# Nanobody substitutions against an HTH marR-type protein

The target is an HTH marR-type domain-containing protein from an unclassified Aeromicrobium.

Target sequence: MEPLGLLPREGAALLVLRSHGELTQARLGHHLGVDANTLVMILKKLESRGLVERRRDPVDRRRHLVGITVEGDDLRSQVDAAVEQVEARLLRRLDEDEMVTLRELLFLVDDVVGRHRRLAEDP

Starting nanobody, numbered sequentially along the chain: DVQLVESGGGLVQAGGSLRVSCAASGRTSSTKIMGWFRQAPGKEREFVAAIYWPSGSTYYADSVKGRFTISRDSAKNTVYLQMNSLKPEDTAVYYCAATRSRTVSVRYRPEEYDYWGQGTQVTVSS

Modelled complex:
């Protein structure tokens, strides 16, 4: 969680790309439910961190295909493994809906804790 | 302008082991994924295993998982494929390949690889 530094929709973009392979920007935006401007900002951040890459569609050079990189896939897997470990150890008495809800809350808490940790080294 | 040279192929009995190597030279710093493919007579070239050079992450075809191990020696720019519990259906020419792409979905597709070796024959007798 600490190495992520991603907002929820940025992490969702990696998951969608892992599941679908390469997608056009339009298709990715549709899956994420975000407008074009928001998507550009998401992709700019992910690209600057080397987590996705764009290439021109060889069939239609007016379009770009977006794909998850090995770094992006590895980062997403680290998140999934951490969540799965928490669920297995601490929350095995919860039903599936409760587990999904708590997992999403733990992602949000971890993101906030990670930011506070970095700021605390610079009081 | 990357050259790939495979070595280590040969004849081995079923159940045996063999290690093939692929030495990379030239402008290797831009290659990100290196992989092994194989081609049996009359068949299309198929994915065997790949390694992502920056992190060492590895990927395997289902048919070889648990039997084959891909590894690297960064100092020598060399990739290895350790093949254990070999079967007659593993008989093929084994090709080393490299691509500059970092996109995960590319690793399975031979058309996405920029550089290829000449291949080394692996024959598994029953």
């Amino acid at each position: 969680m600490e190495p992520l530094g991603l907002l929820p929709r940025e992490g969702a973009a990696l998951l969608v790309l892992r599941s679908h392979g390469e997608l056009t920007q339009a298709r990715l935006g549709h899956h994420l439910g975000v407008d074009a401007n928001t998507l550009v900002m998401i992709l700019k951040k992910l690209e600057s961190r080397g987590l996705v890459e764009r290439r021109r569609d060889p069939v239609d050079r007016r379009r770009h295909l977006v794909g998850i990189t090995v770094e992006g896939d590895d980062l997403r897997s680290q998140v999934d493994a951490a969540v799965e470990q928490v669920e297995a150890r601490l929350l095995r008495r919860l039903d599936e809906d409760e587990m999904v809800t708590l997992r999403e809350l733990l992602f949000l808490v971890d993101d906030v804790v990670g930011r506070h940790r970095r700021l605390a080294e610079d009081p | 302008d990357v050259q790939l040279v495979e070595s280590g192929g040969g004849l081995v009995q079923a159940g045996g082991s063999l290690r093939v190597s692929c030495a990379a030279s030239g402008r290797t710093s831009s290659t990100k994924i290196m992989g092994w493919f194989r081609q049996a007579p009359g068949k299309e070239r198929e994915f065997v295993a790949a390694i992502y050079w920056p992190s060492g992450s590895t990927y395997y075809a289902d048919s070889v998982k648990g039997r084959f191990t891909i590894s690297r020696d960064s100092a020598k720019n060399t990739v290895y494929l350790q093949m254990n519990s070999l079967k007659p259906e593993d008989t093929a020419v084994y090709y080393c390949a490299a691509t500059r792409s970092r996109t995960v979905s590319v690793r399975y597709r031979p058309e996405e690889y920029d550089y290829w070796g000449q291949g080394t024959q692996v024959t598994v007798s029953s």

All structures and binding outcomes described here are computed predictions, with no measurements behind them.

## The CDR2 and CDR3 loops

Problem 1. The starting nanobody has no reliably predicted pose, so its CDR2 residue S55 has no assignable contacts. What does S55K do?

Solution. The modelled interaction is essentially unchanged. The mutant still lacks a dependable pose, and the starting sequence remains the working design.

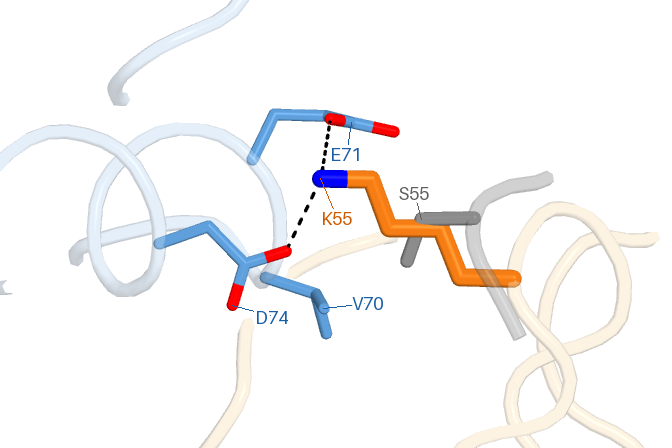
S55K near target V70, E71 and D74, with the old side chain in gray, the new one in orange and target residues in blue. The close-ups each come from a single predicted structure, whose polar contacts are dashed; only those that persist from model to model count as bonds in the text.

Problem 2. The CDR3 arginines R100 and R109 also have no known partners. How does R100K/R109N fare, keeping one positive charge and removing the other?

Solution. The pair is expected to reduce affinity and is dropped. Neither sequence can be placed reliably on the target, so contacts cannot explain why.

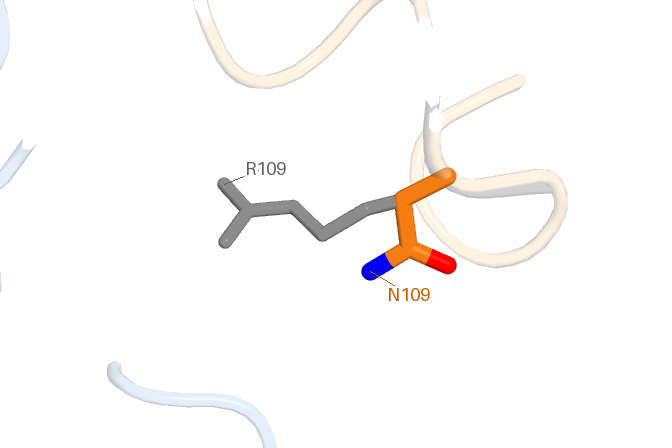
R109N, with the old binder laid onto the new pose and no target residue near enough to draw.

Problem 3. S57 is another CDR2 serine without assignable contacts. What follows from S57K?

Solution. The modelled interaction gets much stronger, and this mutant becomes the working design. A credible pose appears, in which K57 forms salt bridges with target D73 and D74 and rests against D74. A long, positive side chain probably helps anchor this version of the binder on the acidic helix.

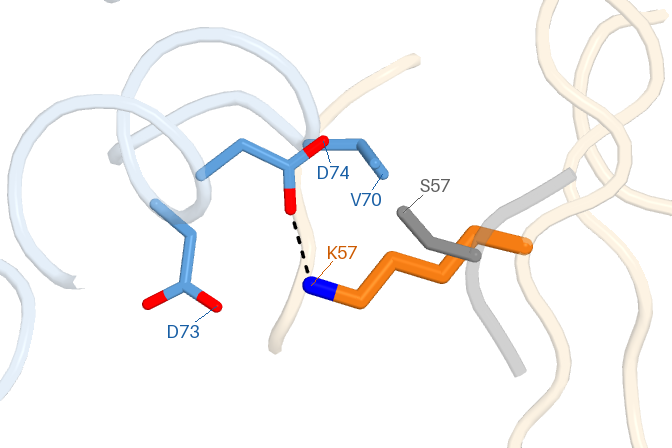
S57K beside target V70, D73 and D74.

## Around target G21, R55 and V70

Problem 4. Binder Y59 grazes target V70, while binder S105 lies against G21 in a target loop. What is the effect of Y59V/S105N?

Solution. This mutant is expected to reduce affinity sharply and is discarded. Its placement becomes uncertain. Valine may be too short, or asparagine too bulky beside the loop, but the two effects cannot be separated.

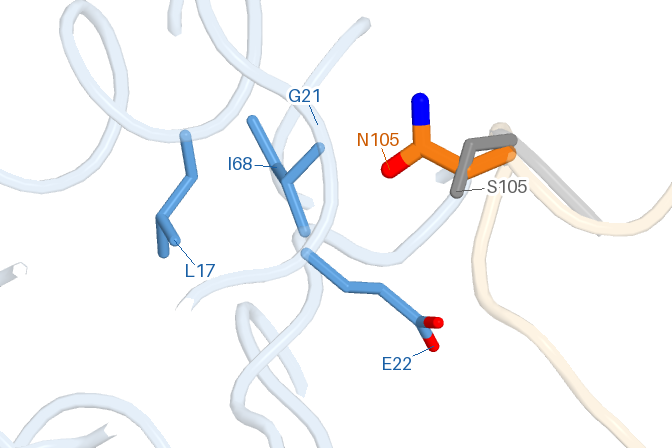
S105N with target L17, G21, E22 and I68.

Problem 5. In CDR3, E112 forms a salt bridge with target R55 but also sits near the like charge of target E22. How does the shorter acid of E112D compare?

Solution. The modelled interaction gets weaker, so glutamate stays. D112 keeps the salt bridge and is no longer close to target E22, which leaves the loss unexplained by contacts alone. Glutamate's extra reach may give the bridge better geometry.

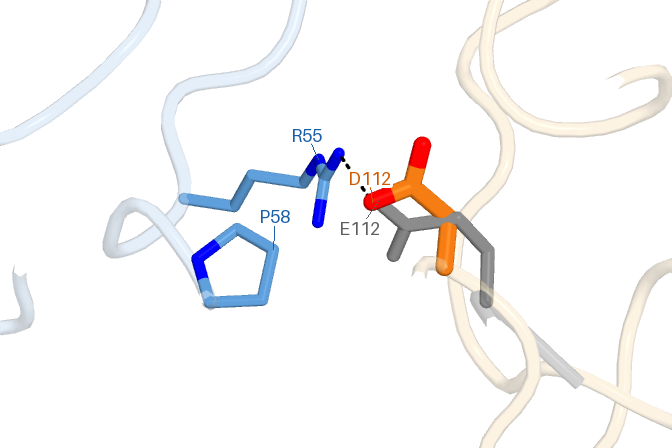
E112D with target R55 and P58.

Problem 6. In CDR2, Y52 lies against target V70 and E71 and hydrogen-bonds to E71. In CDR3, S101 hydrogen-bonds to target E53. What happens when Y52F/S101G removes both hydroxyls?

Solution. A much weaker modelled interaction results, and neither substitution is kept. No reliable pose remains. Lost hydrogen bonds and the extra flexibility of glycine could both contribute.

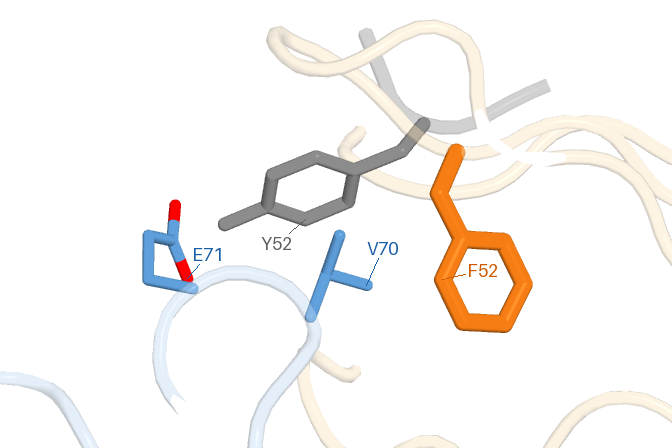
Y52F beside target V70 and E71.

Problem 7. Binder R102 rests on target T69, makes a hydrogen bond involving backbone with target E53, and pairs backbone to backbone with target V70. Binder Y59 brushes that same valine. What does Y59M/R102Y do?

Solution. It is expected to reduce affinity greatly, and the working design stands. The mutant has no dependable pose. Trading a flexible, positive side chain for an aromatic ring may suit this acidic area poorly, though the methionine could also be responsible.

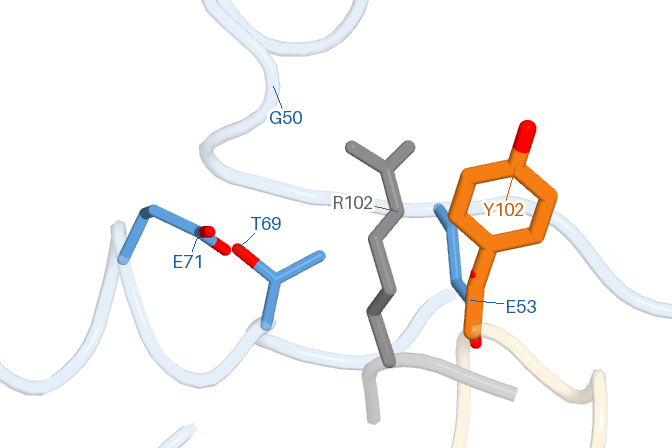
R102Y laid onto the earlier design's pose, with target G50, E53, T69 and E71.

## The target's strands and neighbouring helix

Problem 8. Binder T103 sits against target E22, E53 and G67, with hydrogen bonds to E53. Binder Y52 covers target V70 and bonds to E71. How does Y52A/T103Y fare?

Solution. The modelled interaction gets far weaker, and the pair is set aside. The binder can no longer be placed with confidence. Alanine may leave a gap at the helix, while tyrosine may crowd the strands.

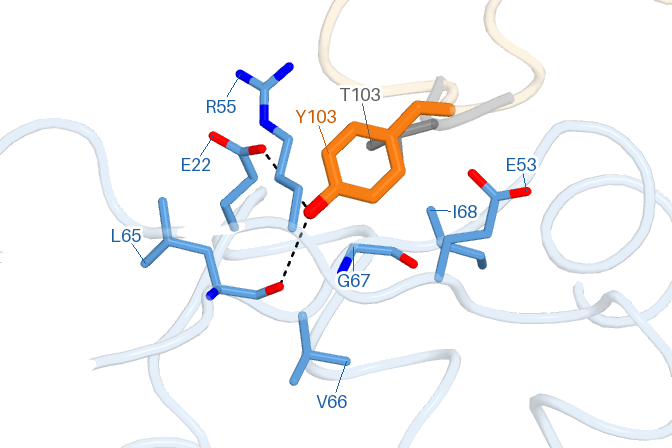
T103Y among target E22, E53, R55, L65, V66, G67 and I68.

Problem 9. S101K/S105Y enlarges two CDR3 serines, the first hydrogen-bonded to target E53 and the second touching target G21. What is the result?

Solution. Together they are expected to reduce affinity substantially, so both serines stay. The pose is again uncertain. Although lysine could complement a glutamate, there may be too little room for one or both larger side chains.

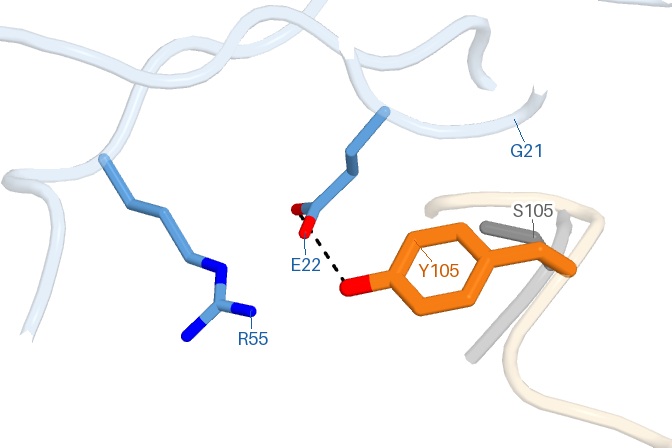
S105Y near target G21, E22 and R55.

Problem 10. Y52L replaces the ring that contacts target V70 and E71, along with its hydrogen bond to E71. How does leucine compare?

Solution. Predicted affinity stays about the same, and the working design keeps tyrosine. L52 still touches target V70, which binder K32 and I33 now also reach. Binder K57 loses its salt bridge to target D74 and approaches the positive target R18, while binder S101 and R102 lose hydrogen bonds to target E53. New packing may offset the lost polar contacts.

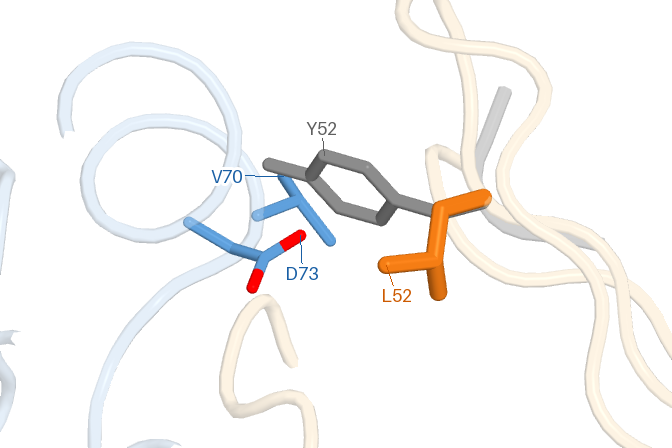
Y52L with target V70 and D73, the old binder laid onto the new pose.

Problem 11. Binder T103 touches target E22, E53 and G67 and hydrogen-bonds to E53, whereas binder R107 has no consistent partner. What does the more hydrophobic T103I/R107I do?

Solution. It is expected to enhance affinity, and both substitutions join S57K in the working design. I103 keeps threonine's packing partners and adds target R55, and I107 lightly touches target V70. The hydrogen bonds from binder positions 101, 102 and 103 to target E53 disappear. Broader nonpolar contact plausibly outweighs them, although neither isoleucine can be credited alone.

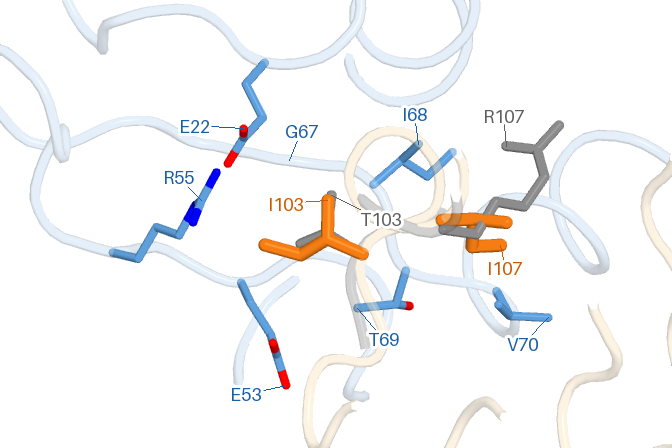
T103I/R107I with target E22, E53, R55 and G67 through V70.

Problem 12. Binder I103 now lies across target E22, E53, R55 and G67, and binder S105 skims target G21 and E22. What comes of I103Y/S105K?

Solution. The modelled interaction becomes much weaker, and the mutant is rejected. Y103 keeps the same neighbours and hydrogen-bonds to the backbone of target E53, R55 and L65. K105 forms a salt bridge with target E22 but sits near the positive target R55.

Elsewhere, binder R109 loses its own bridge to target E22, and binder K57 and V104 lose their packing against target V70 and I68, respectively. The larger residues seem to gain local contacts at the expense of the wider fit.

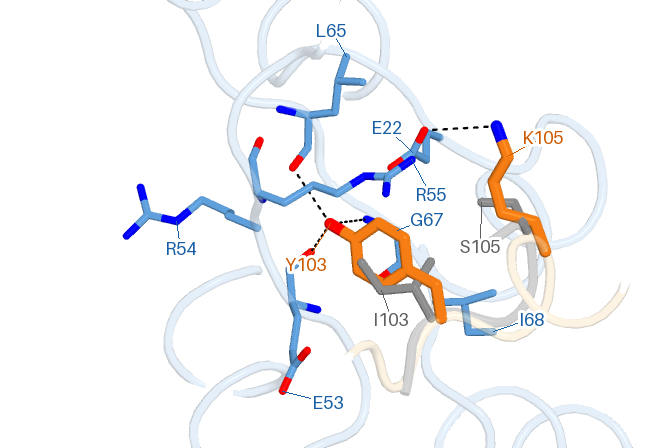
I103Y/S105K with target E22, E53, R54, R55, L65, G67 and I68.

## Target V70 and the surrounding acids

Problem 13. Binder K57 touches target V70 and forms salt bridges with D73 and D74. Binder R102 now bridges to target E53 and E71, besides contacting T69 and the V70 backbone. What does K57N/R102L do?

Solution. This pair is expected to reduce affinity markedly and is not carried forward. N57 touches target V70 and hydrogen-bonds to D74, while L102 retains the contacts with target T69 and V70. The salt bridges are gone, and leucine offers the nearby acids no polar group in exchange, which may account for part of the loss.

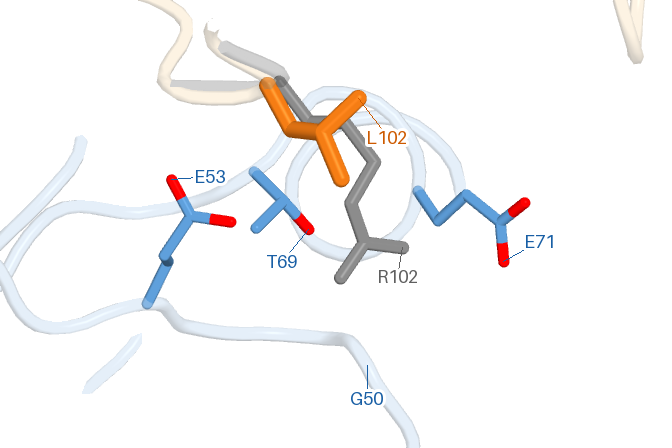
R102L near target G50, E53, T69 and E71.

Problem 14. Binder I107 makes only glancing contact with target V70. What is the effect of I107P?

Solution. Proline weakens the modelled interaction, so isoleucine remains. P107 has no lasting contact with the target. Since the lost contact is so light, proline's constraint on the CDR3 backbone may matter more.

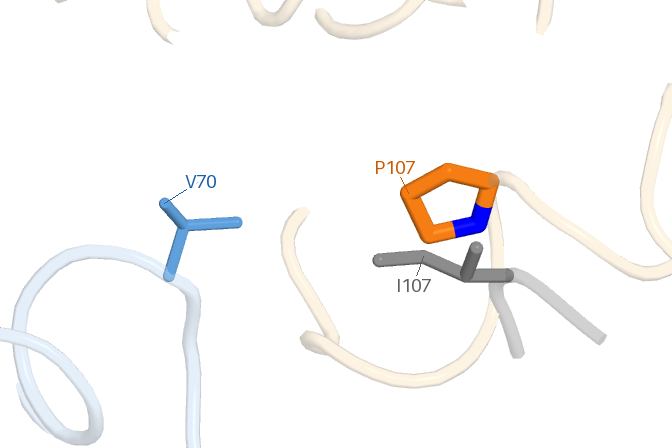
I107P beside target V70.

Problem 15. Binder K57 still pairs with target D73 and D74, and binder R102 with target E53 and E71. How does K57S/R102N fare?

Solution. The modelled interaction gets stronger, making this the working design, with the original serine back at position 57. S57 hydrogen-bonds to target D74. N102 hydrogen-bonds to target E53 and preserves the T69 packing and V70 backbone bond. Binder S55 also gains a hydrogen bond to target D74, and binder V104 reaches target R18.

Short polar side chains may let both loops settle more snugly. Their separate contributions are unknown, but K57N/R102L removes the same charges, so charge loss alone cannot explain that earlier result.

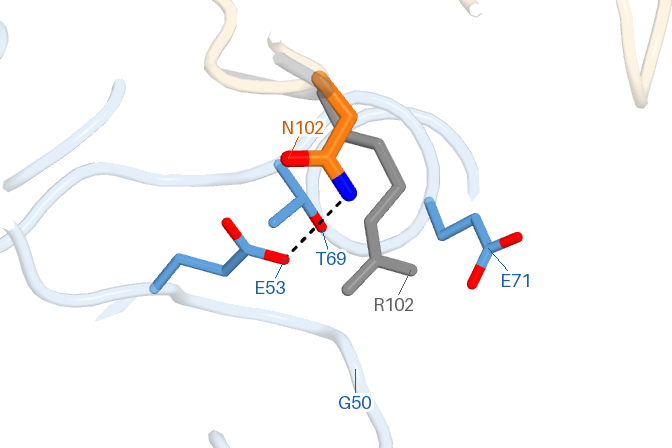
R102N near target G50, E53, T69 and E71.

Problem 16. Binder Y52 still contacts target V70 and hydrogen-bonds to E71, and binder E112 bridges to target R55. What does Y52L/E112D do in this setting?

Solution. The combination is expected to reduce affinity severely and is dropped. L52 now lies against target D73, and D112 hardly reaches target R55. Binder K32 gains a salt bridge to target E71 and binder I33 meets target V70, but binder Y59 loses its packing there. Binder S55 and S57 both lose their hydrogen bonds to target D74.

CDR2 appears to shift. Y52L is neutral alone in an earlier background, so the cost may come from E112D, the changed surroundings or their combination.

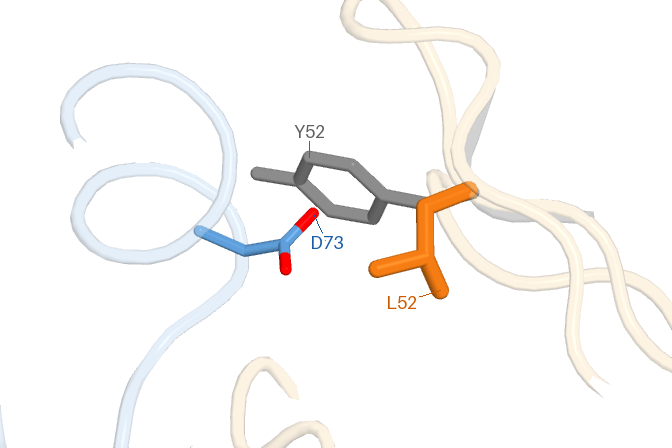
Y52L with target D73, the old binder laid onto the new pose.

Problem 17. Binder Y59 now rests on target V70 and hydrogen-bonds to D73, while binder Y108 just reaches target R18. What follows from Y59N/Y108W?

Solution. The modelled interaction is far weaker, and both tyrosines stay. Neither new residue holds a steady contact. Binder S105 gains packing against target G21, but binder V104 loses it against target R18 and I68. Asparagine is probably too short to replace the ring, and tryptophan may disturb CDR3.

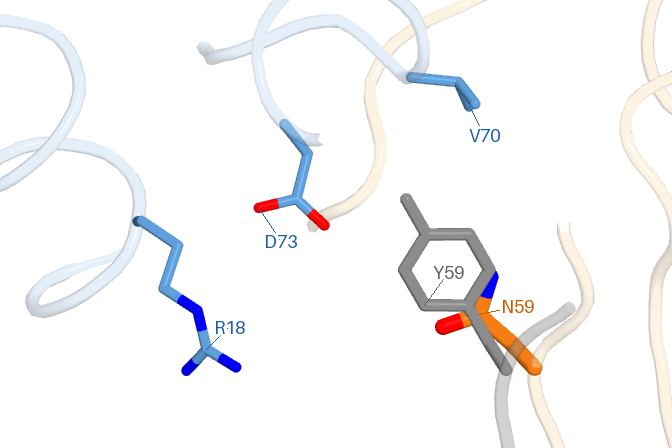
Y59N with target R18, V70 and D73.

## The whole interface

The best design carries R102N/T103I/R107I, the earlier S57K having been reversed. Its modelled interaction is much stronger than that of the starting nanobody, and its interface is predicted with confidence.

Final sequence: DVQLVESGGGLVQAGGSLRVSCAASGRTSSTKIMGWFRQAPGKEREFVAAIYWPSGSTYYADSVKGRFTISRDSAKNTVYLQMNSLKPEDTAVYYCAATRSNIVSVIYRPEEYDYWGQGTQVTVSS

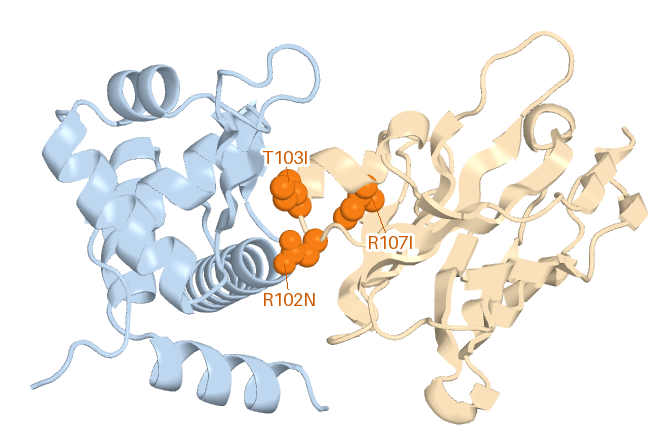
The final complex, with the target in pale blue, the binder in pale orange and side chains that differ from the start as orange spheres.

In CDR2, the predictions favor tyrosines at 52 and 59, which lie against target V70 and hydrogen-bond to target E71 and D73, respectively. Serines at 55 and 57 supply hydrogen bonds to target D74. Lysine at 57 helps the starting sequence, but this acidic surface can also be met by small, neutral donors.

In CDR3, they favor a short polar residue at 102 facing target E53, and isoleucines at 103 and 107, with I103 lying across the strands. Binder N102 and V104 pair with the backbone of target V70 and I68. Binder S105 and R109 engage target E22, and a full-length glutamate at 112 reaches target R55.

The predictions disfavor proline at binder position 107 and aspartate at 112, each tested alone. Paired substitutions also argue, less directly, against leucine or tyrosine at 102, tyrosine at 103, larger residues at 105, and replacing S101 or Y59. Overall, they favor side chains that preserve the fit of both loops over ones that add a local bond while displacing their neighbours.